The target is a serine/threonine protein phosphatase from Rhodospirillales.

Target sequence: MATAHSEVFGRLEWARRVWCLGAIHADLARLTGVHDALAARLRPGDRLVYLGNMIGHGPAAVDTIDELLAFRRHFLALPGMEPWDIVHLRGAQEEMWTKLAQLQFAPNPREVLAWMIGQGVGATIRSYGIDPDSGFGHCRDGVLAITRWTARLMQAVHDRPGHDEILSGLRRYATTGPAGLLFVNAGLDTGRPLSEQRDTFWWGSGTGFPAEGPAYGDFRLIVRGFDRAGGGPRLGPHRATVDGGCGFGGKLVAACFEPDGTVADWLEI

Starting nanobody: QVQLVESGGGLVQVGGSLRLSCVVSGSNFVGNIVGWYRQAPGKRREMVADINPFDDTDYAGSVKGRFTISRDNAKKTSYLQMNNVKPEDTGVYYCRLYFEGDYWGQGTQVTVSS

Predicted structure:
Amino acid sequence: MATAHSEVFGRLEWARRVWCLGAIHADLARLTGVHDALAARLRPGDRLVYLGNMIGHGPAAVDTIDELLAFRRHFLALPGMEPWDIVHLRGAQEEMWTKLAQLQFAPNPREVLAWMIGQGVGATIRSYGIDPDSGFGHCRDGVLAITRWTARLMQAVHDRPGHDEILSGLRRYATTGPAGLLFVNAGLDTGRPLSEQRDTFWWGSGTGFPAEGPAYGDFRLIVRGFDRAGGGPRLGPHRATVDGGCGFGGKLVAACFEPDGTVADWLEI
Amino acid sequence: QVQLVESGGGLVQVGGSLRLSCVVSGSNFVGNIVGWYRQAPGKRREMVADINPFDDTDYAGSVKGRFTISRDNAKKTSYLQMNNVKPEDTGVYYCRLYFEGDYWGQGTQVTVSS
């Protein structure tokens, strides 16, 4: 049953094709455009993966999550689609959002908050109707004040139908299985087995994600959704970057791969 | 100009202990992940441990339970406490600072002898 394996990774077994979207960073207009194009292109046997960093940096995080939920309903209404055929990956933006809910337990709450705001989380806080700078006063006033502030943030999330559900269902990676495709947010440490990666998927490896890099285990292709260096989309023999710089002035990329790694379709909006 | 300087390496007996230090200058230490990596002669560099801004830690299976990573934000320093060392722990140990950049130290040699 799907619940036994849903906590860690997305299973895309028997996919005919896998559509994936790179980092969105709360760019609602570009996401809507890609969803409109996908609605005309989805076929029986297709799967859909969002490669993380759906929120952060851009101003429209709440509306972006609403759009993700709406398209999920559309996708699941298509004939033959199952809940596990559409996967949302965790990225650094979603991880920092999760940690923000626990700010009272951070080792240096004020410094951690400042760092997260500078990493794009401030825009997400603001989209939920809260001034991100208001958290600094709470950090000064101590643990109880921080807890009241984070509770207000989490209540704002809870008040939006479906937001808790989508954010709690994020996967670390997705795969079509052995000798197939591996989907990640930003990268992984190729010196570790997949079972030992933990959070490298969104924090990344310092050696980068070179397009000419060797195969990782038996996988035909590793596909990532976010290039922190902003180098644009790239295709290599064992690596693909599906990131056009969305949220930073670039386009949102959606790519469709067959299980053998062949590019079946490619959108930039 | 980000600099990472490892220290504390040297010769240690099997079953003994050693503490490595990595002092960081010229960066936002708090907002980065600190990692320790090692490389034995003729082998690939491998992760040993890392610690993120939230103090979450992760360890390679080969060192879990024996090594402890920590950080002191006031001193901009990370420590790797190596206990119950084994011959396979021999190698050059590198400190790494990454997320808002990617920086490596020059390494410190650890040699485990019987």

All structures, and all judgements of whether binding rises, falls or holds, are computed rather than measured.

## Variant 1: F99Y

The F99Y mutant looks like an improvement in predicted binding and becomes the baseline. In the binder's CDR3, F99 lies against target A92, W115, Q119, W203 and R228. Tyrosine stays against both tryptophans and R228, and adds side-chain and backbone hydrogen bonds to the arginine. Elsewhere, binder Y98 meets target S205, while binder G31 loses its backbone hydrogen bond to target W115. The benefit plausibly comes from adding polar contacts while retaining an aromatic ring.

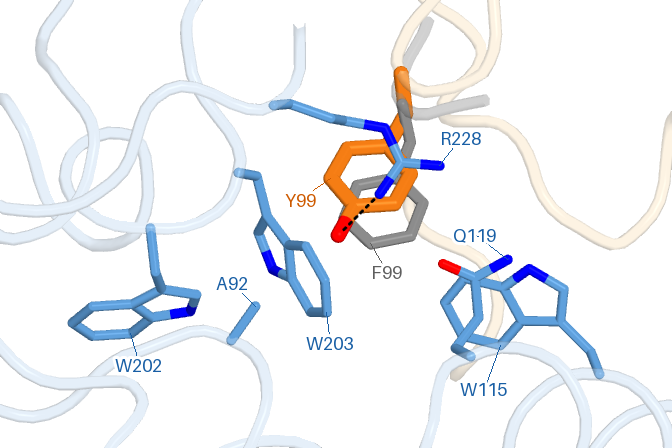
F99Y, with the old side chain gray, the new one orange, and target W115, W203, R228 and their neighbours blue. Here and below, any dashes link polar atoms that lie close in one sampled model; a bond that most other predictions lack is treated as absent in the text.

## Variant 2: D50E

Modelling D50E suggests essentially unchanged binding, so the baseline stands. Either acid at this CDR2 position forms a salt bridge with target R192, whose flexible side chain probably accommodates the extra methylene.

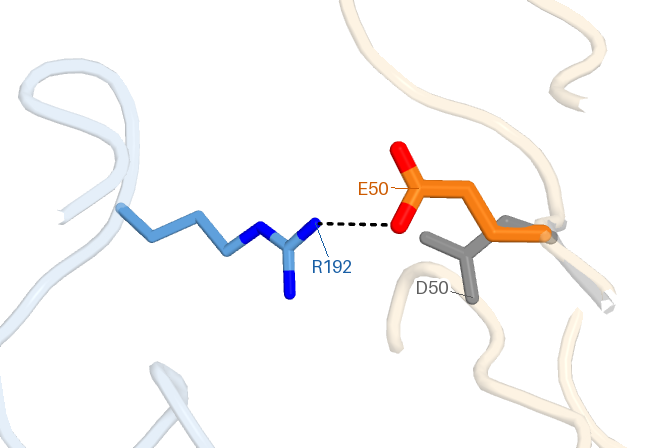
D50E beside target R192.

## Variant 3: P53M, D58W, Y99D

With P53M, D58W and Y99D, predicted recognition is far poorer than in the baseline. Methionine preserves the contact with target W115, but tryptophan, though still against target R198, forfeits the salt bridges to R192 and R198. Binder D99 only grazes target W203 and R228, and binder E100 loses its hydrogen bonds to target W115 and Q119. Lost charge pairing and lost aromatic packing may both contribute.

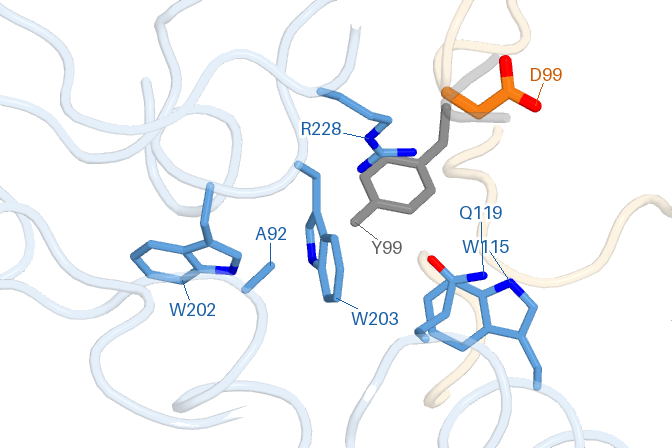
Y99D among target W115, Q119, W203 and R228.

## Variant 4: D56E, E100R, D102T

The D56E, E100R, D102T mutant is predicted to be a large step backward. In the baseline, binder D56 pairs with target K99 near the like-charged E95, binder E100 bonds to target W115 and Q119, and binder D102 skims target G206. The variant cannot be placed reliably, so its contacts offer no explanation.

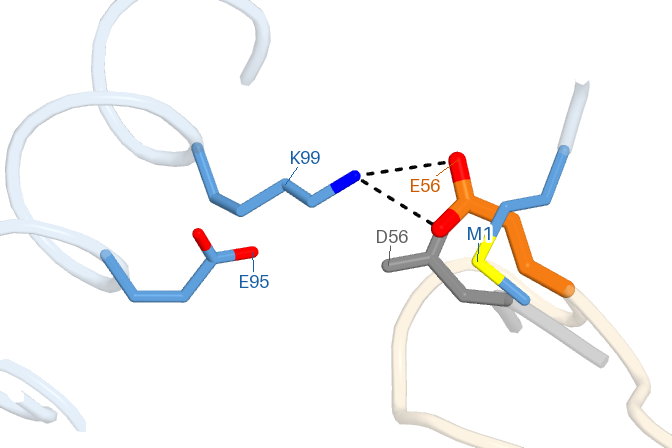
D56E near target E95 and K99.

## Variant 5: P53F, D55E, E100T

Calculations on P53F, D55E and E100T suggest better binding, and all three enter the baseline. In CDR2, F53 keeps proline's contact with target W115 and also reaches W203, while E55 rests on target P107 as aspartate does. In CDR3, T100 gives up the hydrogen bonds to target W115 and Q119, and binder Y99 leaves W115. The new ring may outweigh these losses, although its effect is not isolated.

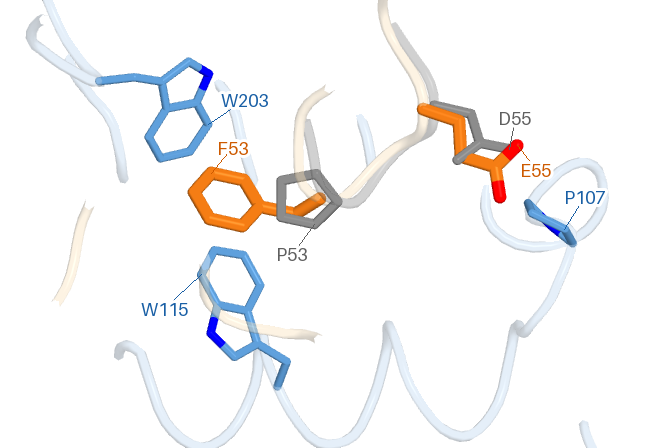
P53F and D55E with target P107, W115 and W203.

## Variant 6: D56Q, D58E, Y98K

With D56Q, D58E and Y98K, computed recognition falls far below the baseline, and no dependable complex emerges. The substitutions neutralise the partner of target K99, lengthen the acid bridging target R192 and R198, and replace a ring against target S205 and G206 with a positive charge. Any of these could be responsible.

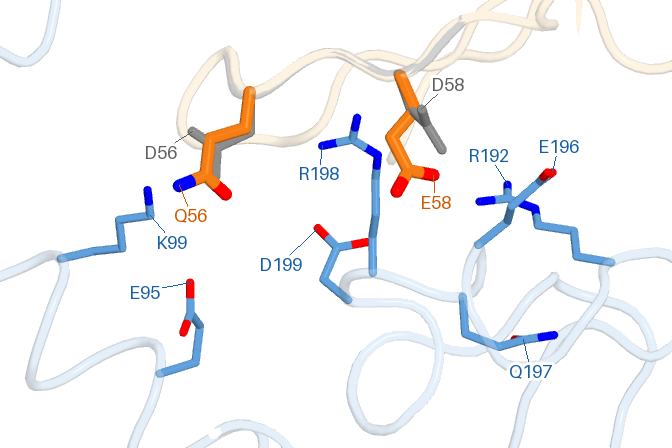
D58E and D56Q, laid onto the earlier design's pose, with target K99, R192 and R198.

## Variant 7: D50N, F54P, Y99F

The D50N, F54P, Y99F mutant looks much worse in the predictions, and its placement is uncertain. Asparagine lacks the charge that pairs with target R192, and phenylalanine lacks tyrosine's hydroxyl. Proline constrains CDR2 and removes a ring that touches target K99, V112, W115, M116 and W203, making it a plausible but unproven cause.

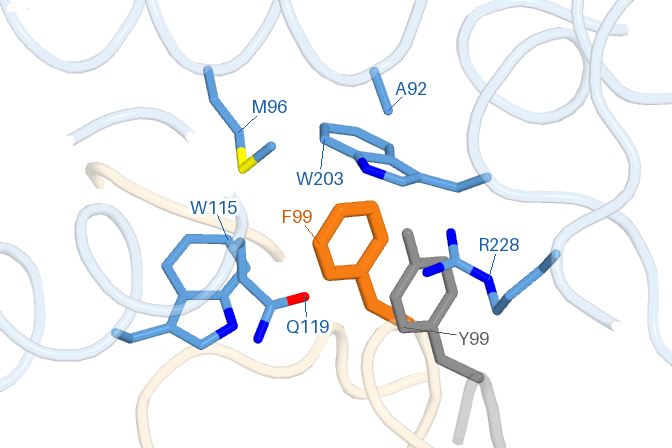
Y99F surrounded by target A92, W115, W203 and R228.

## Variant 8: Y99D

Modelling Y99D alone suggests poorer binding. Aspartate retains the backbone hydrogen bond to target R228 and gains a hydrogen bond to W115, but the packing against W203 and R228 disappears. The binder shifts: its V30 and Y37 reach target N108 and S205, respectively, while its D50 loses target R192 and its F54 leaves target W115 and M116. A small acid apparently cannot replace the ring's broad surface.

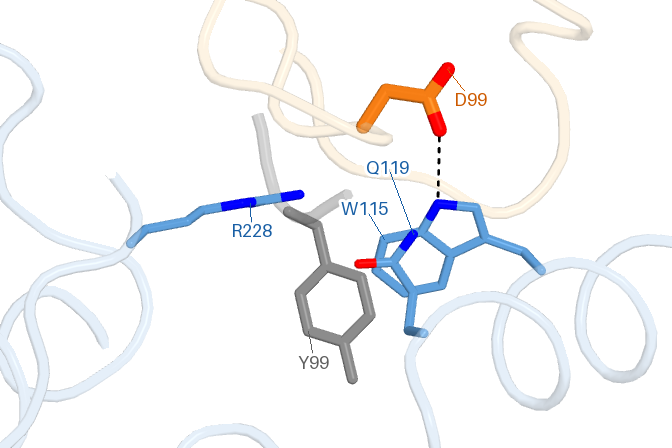
Y99D with target W115, Q119 and R228, the old binder laid onto the new pose.

## Variant 9: N32S, V34I, Y98G

With N32S, V34I and Y98G, predicted recognition improves, and this variant becomes the baseline. Neither CDR1 position makes a lasting target contact before or after, and glycine removes the CDR3 packing against target S205 and G206.

The binder settles differently, with framework Y37 touching target G206 and hydrogen-bonding to its backbone, and framework M47 meeting target R192. Binder D50 loses its bridge to R192, and binder F54 leaves target W115 and M116. Removing the bulky tyrosine may let the framework approach, although the CDR1 changes could also act indirectly.

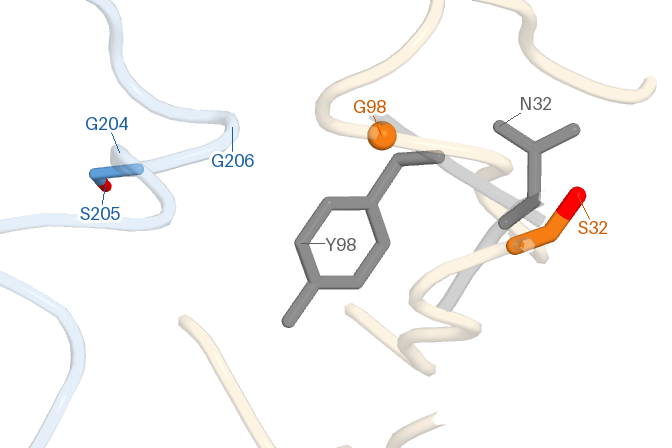
Y98G and N32S with target G204, S205 and G206.

## Variant 10: D56W

The D56W mutant is predicted to be a large setback, with no reliable bound arrangement. Binder D56 forms a salt bridge with target K99, which tryptophan cannot do. This single substitution shows that the position is sensitive, probably to lost charge, added bulk or both.

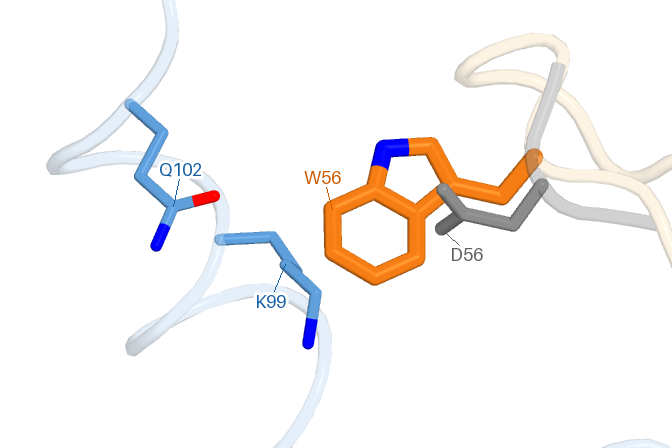
D56W beside target K99 and Q102.

## Variant 11: N28D, F54I, Y59T

Calculations on N28D, F54I and Y59T suggest far weaker binding and leave the complex unresolved. In the baseline, binder N28 only brushes target W115, binder F54 lies against target K99, Q102 and A106, and binder Y59 makes a backbone hydrogen bond to target R192. Exchanging two CDR2 aromatics for smaller, branched residues may disturb both packing and loop shape.

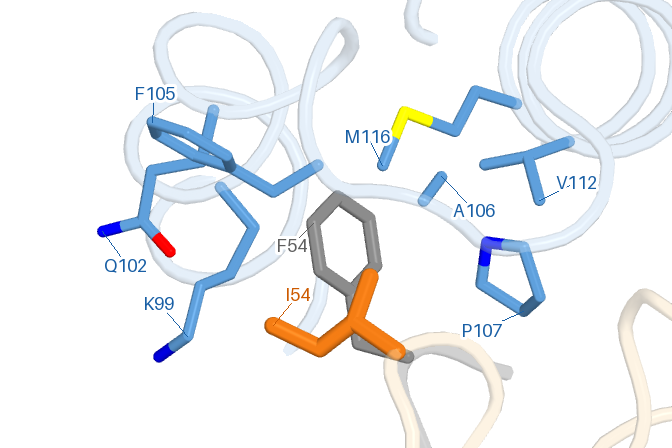
F54I among target K99, Q102, A106 and V112.

## Variant 12: F53P, Y99F, T100E

With F53P, Y99F and T100E, predicted recognition roughly equals that of the baseline, which is retained. All three restore starting residues. Binder F53 contacts target K99, V112, W115, M116 and W203, whereas proline keeps only W115. However, binder F54 moves from target Q102 and A106 to W115 and M116, and binder E100 regains hydrogen bonds to target W115 and Q119, which may compensate. Binder F99 preserves tyrosine's packing and backbone bond to target R228, so the hydroxyl seems dispensable here.

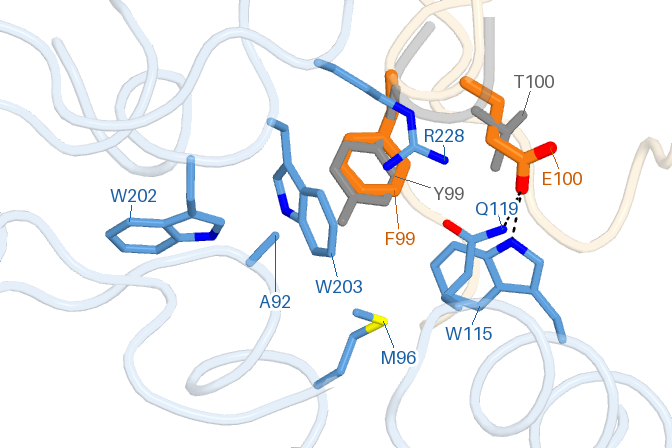
Y99F and T100E with target W115, Q119, W203 and R228.

## Variant 13: E55R

The E55R mutant looks like a large step backward in computed binding. Arginine still rests on target P107, but its neighbours rearrange. Binder F53 loses target K99, V112 and M116, while binder F54 gains target M116 and W203 and binder N73 bonds to target E111. The longer, oppositely charged side chain may therefore act by disturbing CDR2 packing.

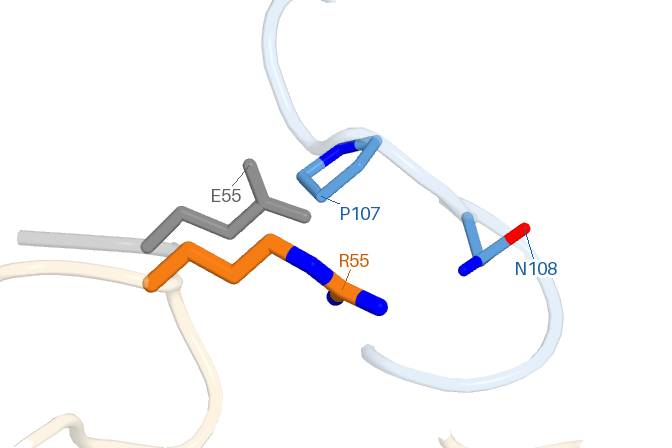
E55R beside target P107 and N108.

## Variant 14: G31R, F54V, Y59N

Modelling G31R, F54V and Y59N suggests much poorer binding, without a trustworthy pose. Arginine adds bulk where glycine lightly touches target W115, valine shrinks the side chain facing target K99, Q102 and A106, and asparagine replaces the residue with a backbone bond to target R192. Crowding and lost packing are both possible causes.

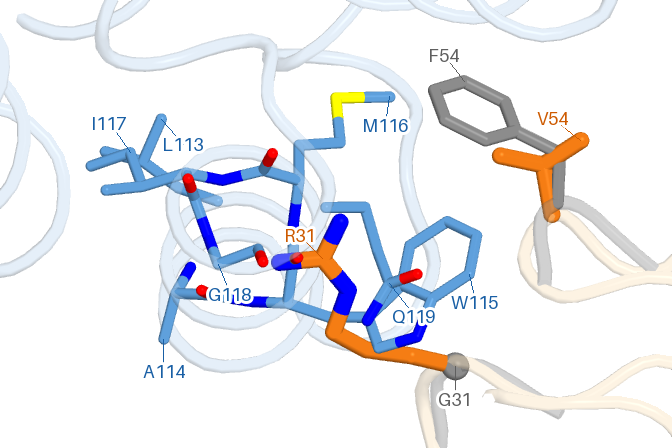
F54V and G31R, laid onto the earlier design's pose, with target L113 through Q119.

## Variant 15: F54D, Y99I, G101Y

With F54D, Y99I and G101Y, predicted recognition is far poorer, and the binder finds no convincing position. The variant loses the rings facing target K99, Q102 and A106 and target A92, W115, W203 and R228. It also enlarges a CDR3 glycine that has no stable contact but may help the loop turn.

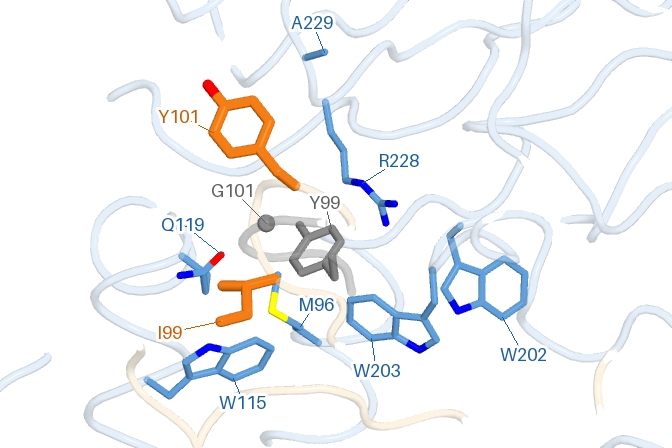
Y99I and G101Y near target W115, W203 and R228.

## Variant 16: F53S, R96S, Y99G

The F53S, R96S, Y99G mutant is predicted to bind far worse, and its geometry remains undetermined. Binder F53 and Y99 both cover target W115 and W203 in the baseline, while binder R96 lies against target G206. Shortening all three probably removes too much contact surface.

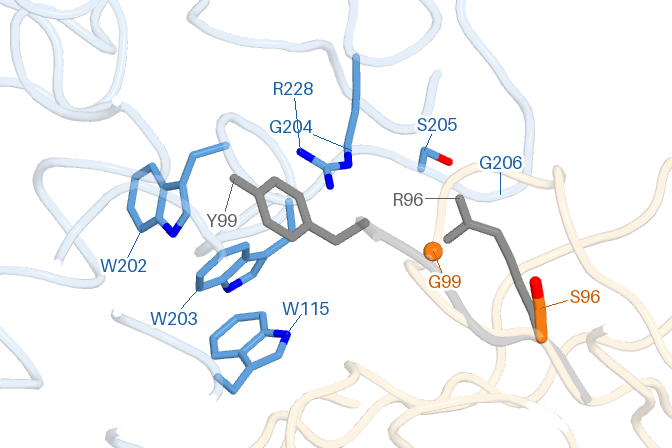
Y99G and R96S, laid onto the earlier design's pose, with target W115, W203, G206 and R228.

## What the target asks of a binder

The best design is variant 9, which carries N32S, V34I, P53F, D55E, Y98G, F99Y and E100T. It is predicted to bind far better than the starting nanobody, through a confidently modelled interface.

Final sequence: QVQLVESGGGLVQVGGSLRLSCVVSGSNFVGSIIGWYRQAPGKRREMVADINFFEDTDYAGSVKGRFTISRDNAKKTSYLQMNNVKPEDTGVYYCRLGYTGDYWGQGTQVTVSS

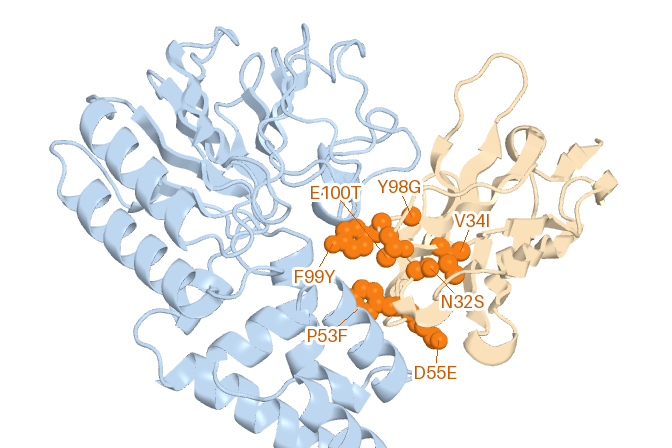
The final complex, with the target pale blue, the binder pale orange and side chains that differ from the start as orange spheres.

The predictions favor aromatic side chains at binder positions 53, 54 and 99, covering the target surface around W115 and W203 and extending to K99 and R228. Tyrosine or phenylalanine can serve at 99, and proline at 53 is tolerated alongside F99 and E100. Every variant lacking F54 fares badly, although each also carries other substitutions.

They also favor an acidic CDR2, with D56 paired to target K99, D58 paired to target R192 and R198, and an acid at 55 beside target P107. Glycine at binder position 98, together with S32 and I34, accompanies framework contacts with target G206 and R192. The clearest substitutions to avoid, each tested alone, are arginine at 55, tryptophan at 56 and, less severely, aspartate at 99.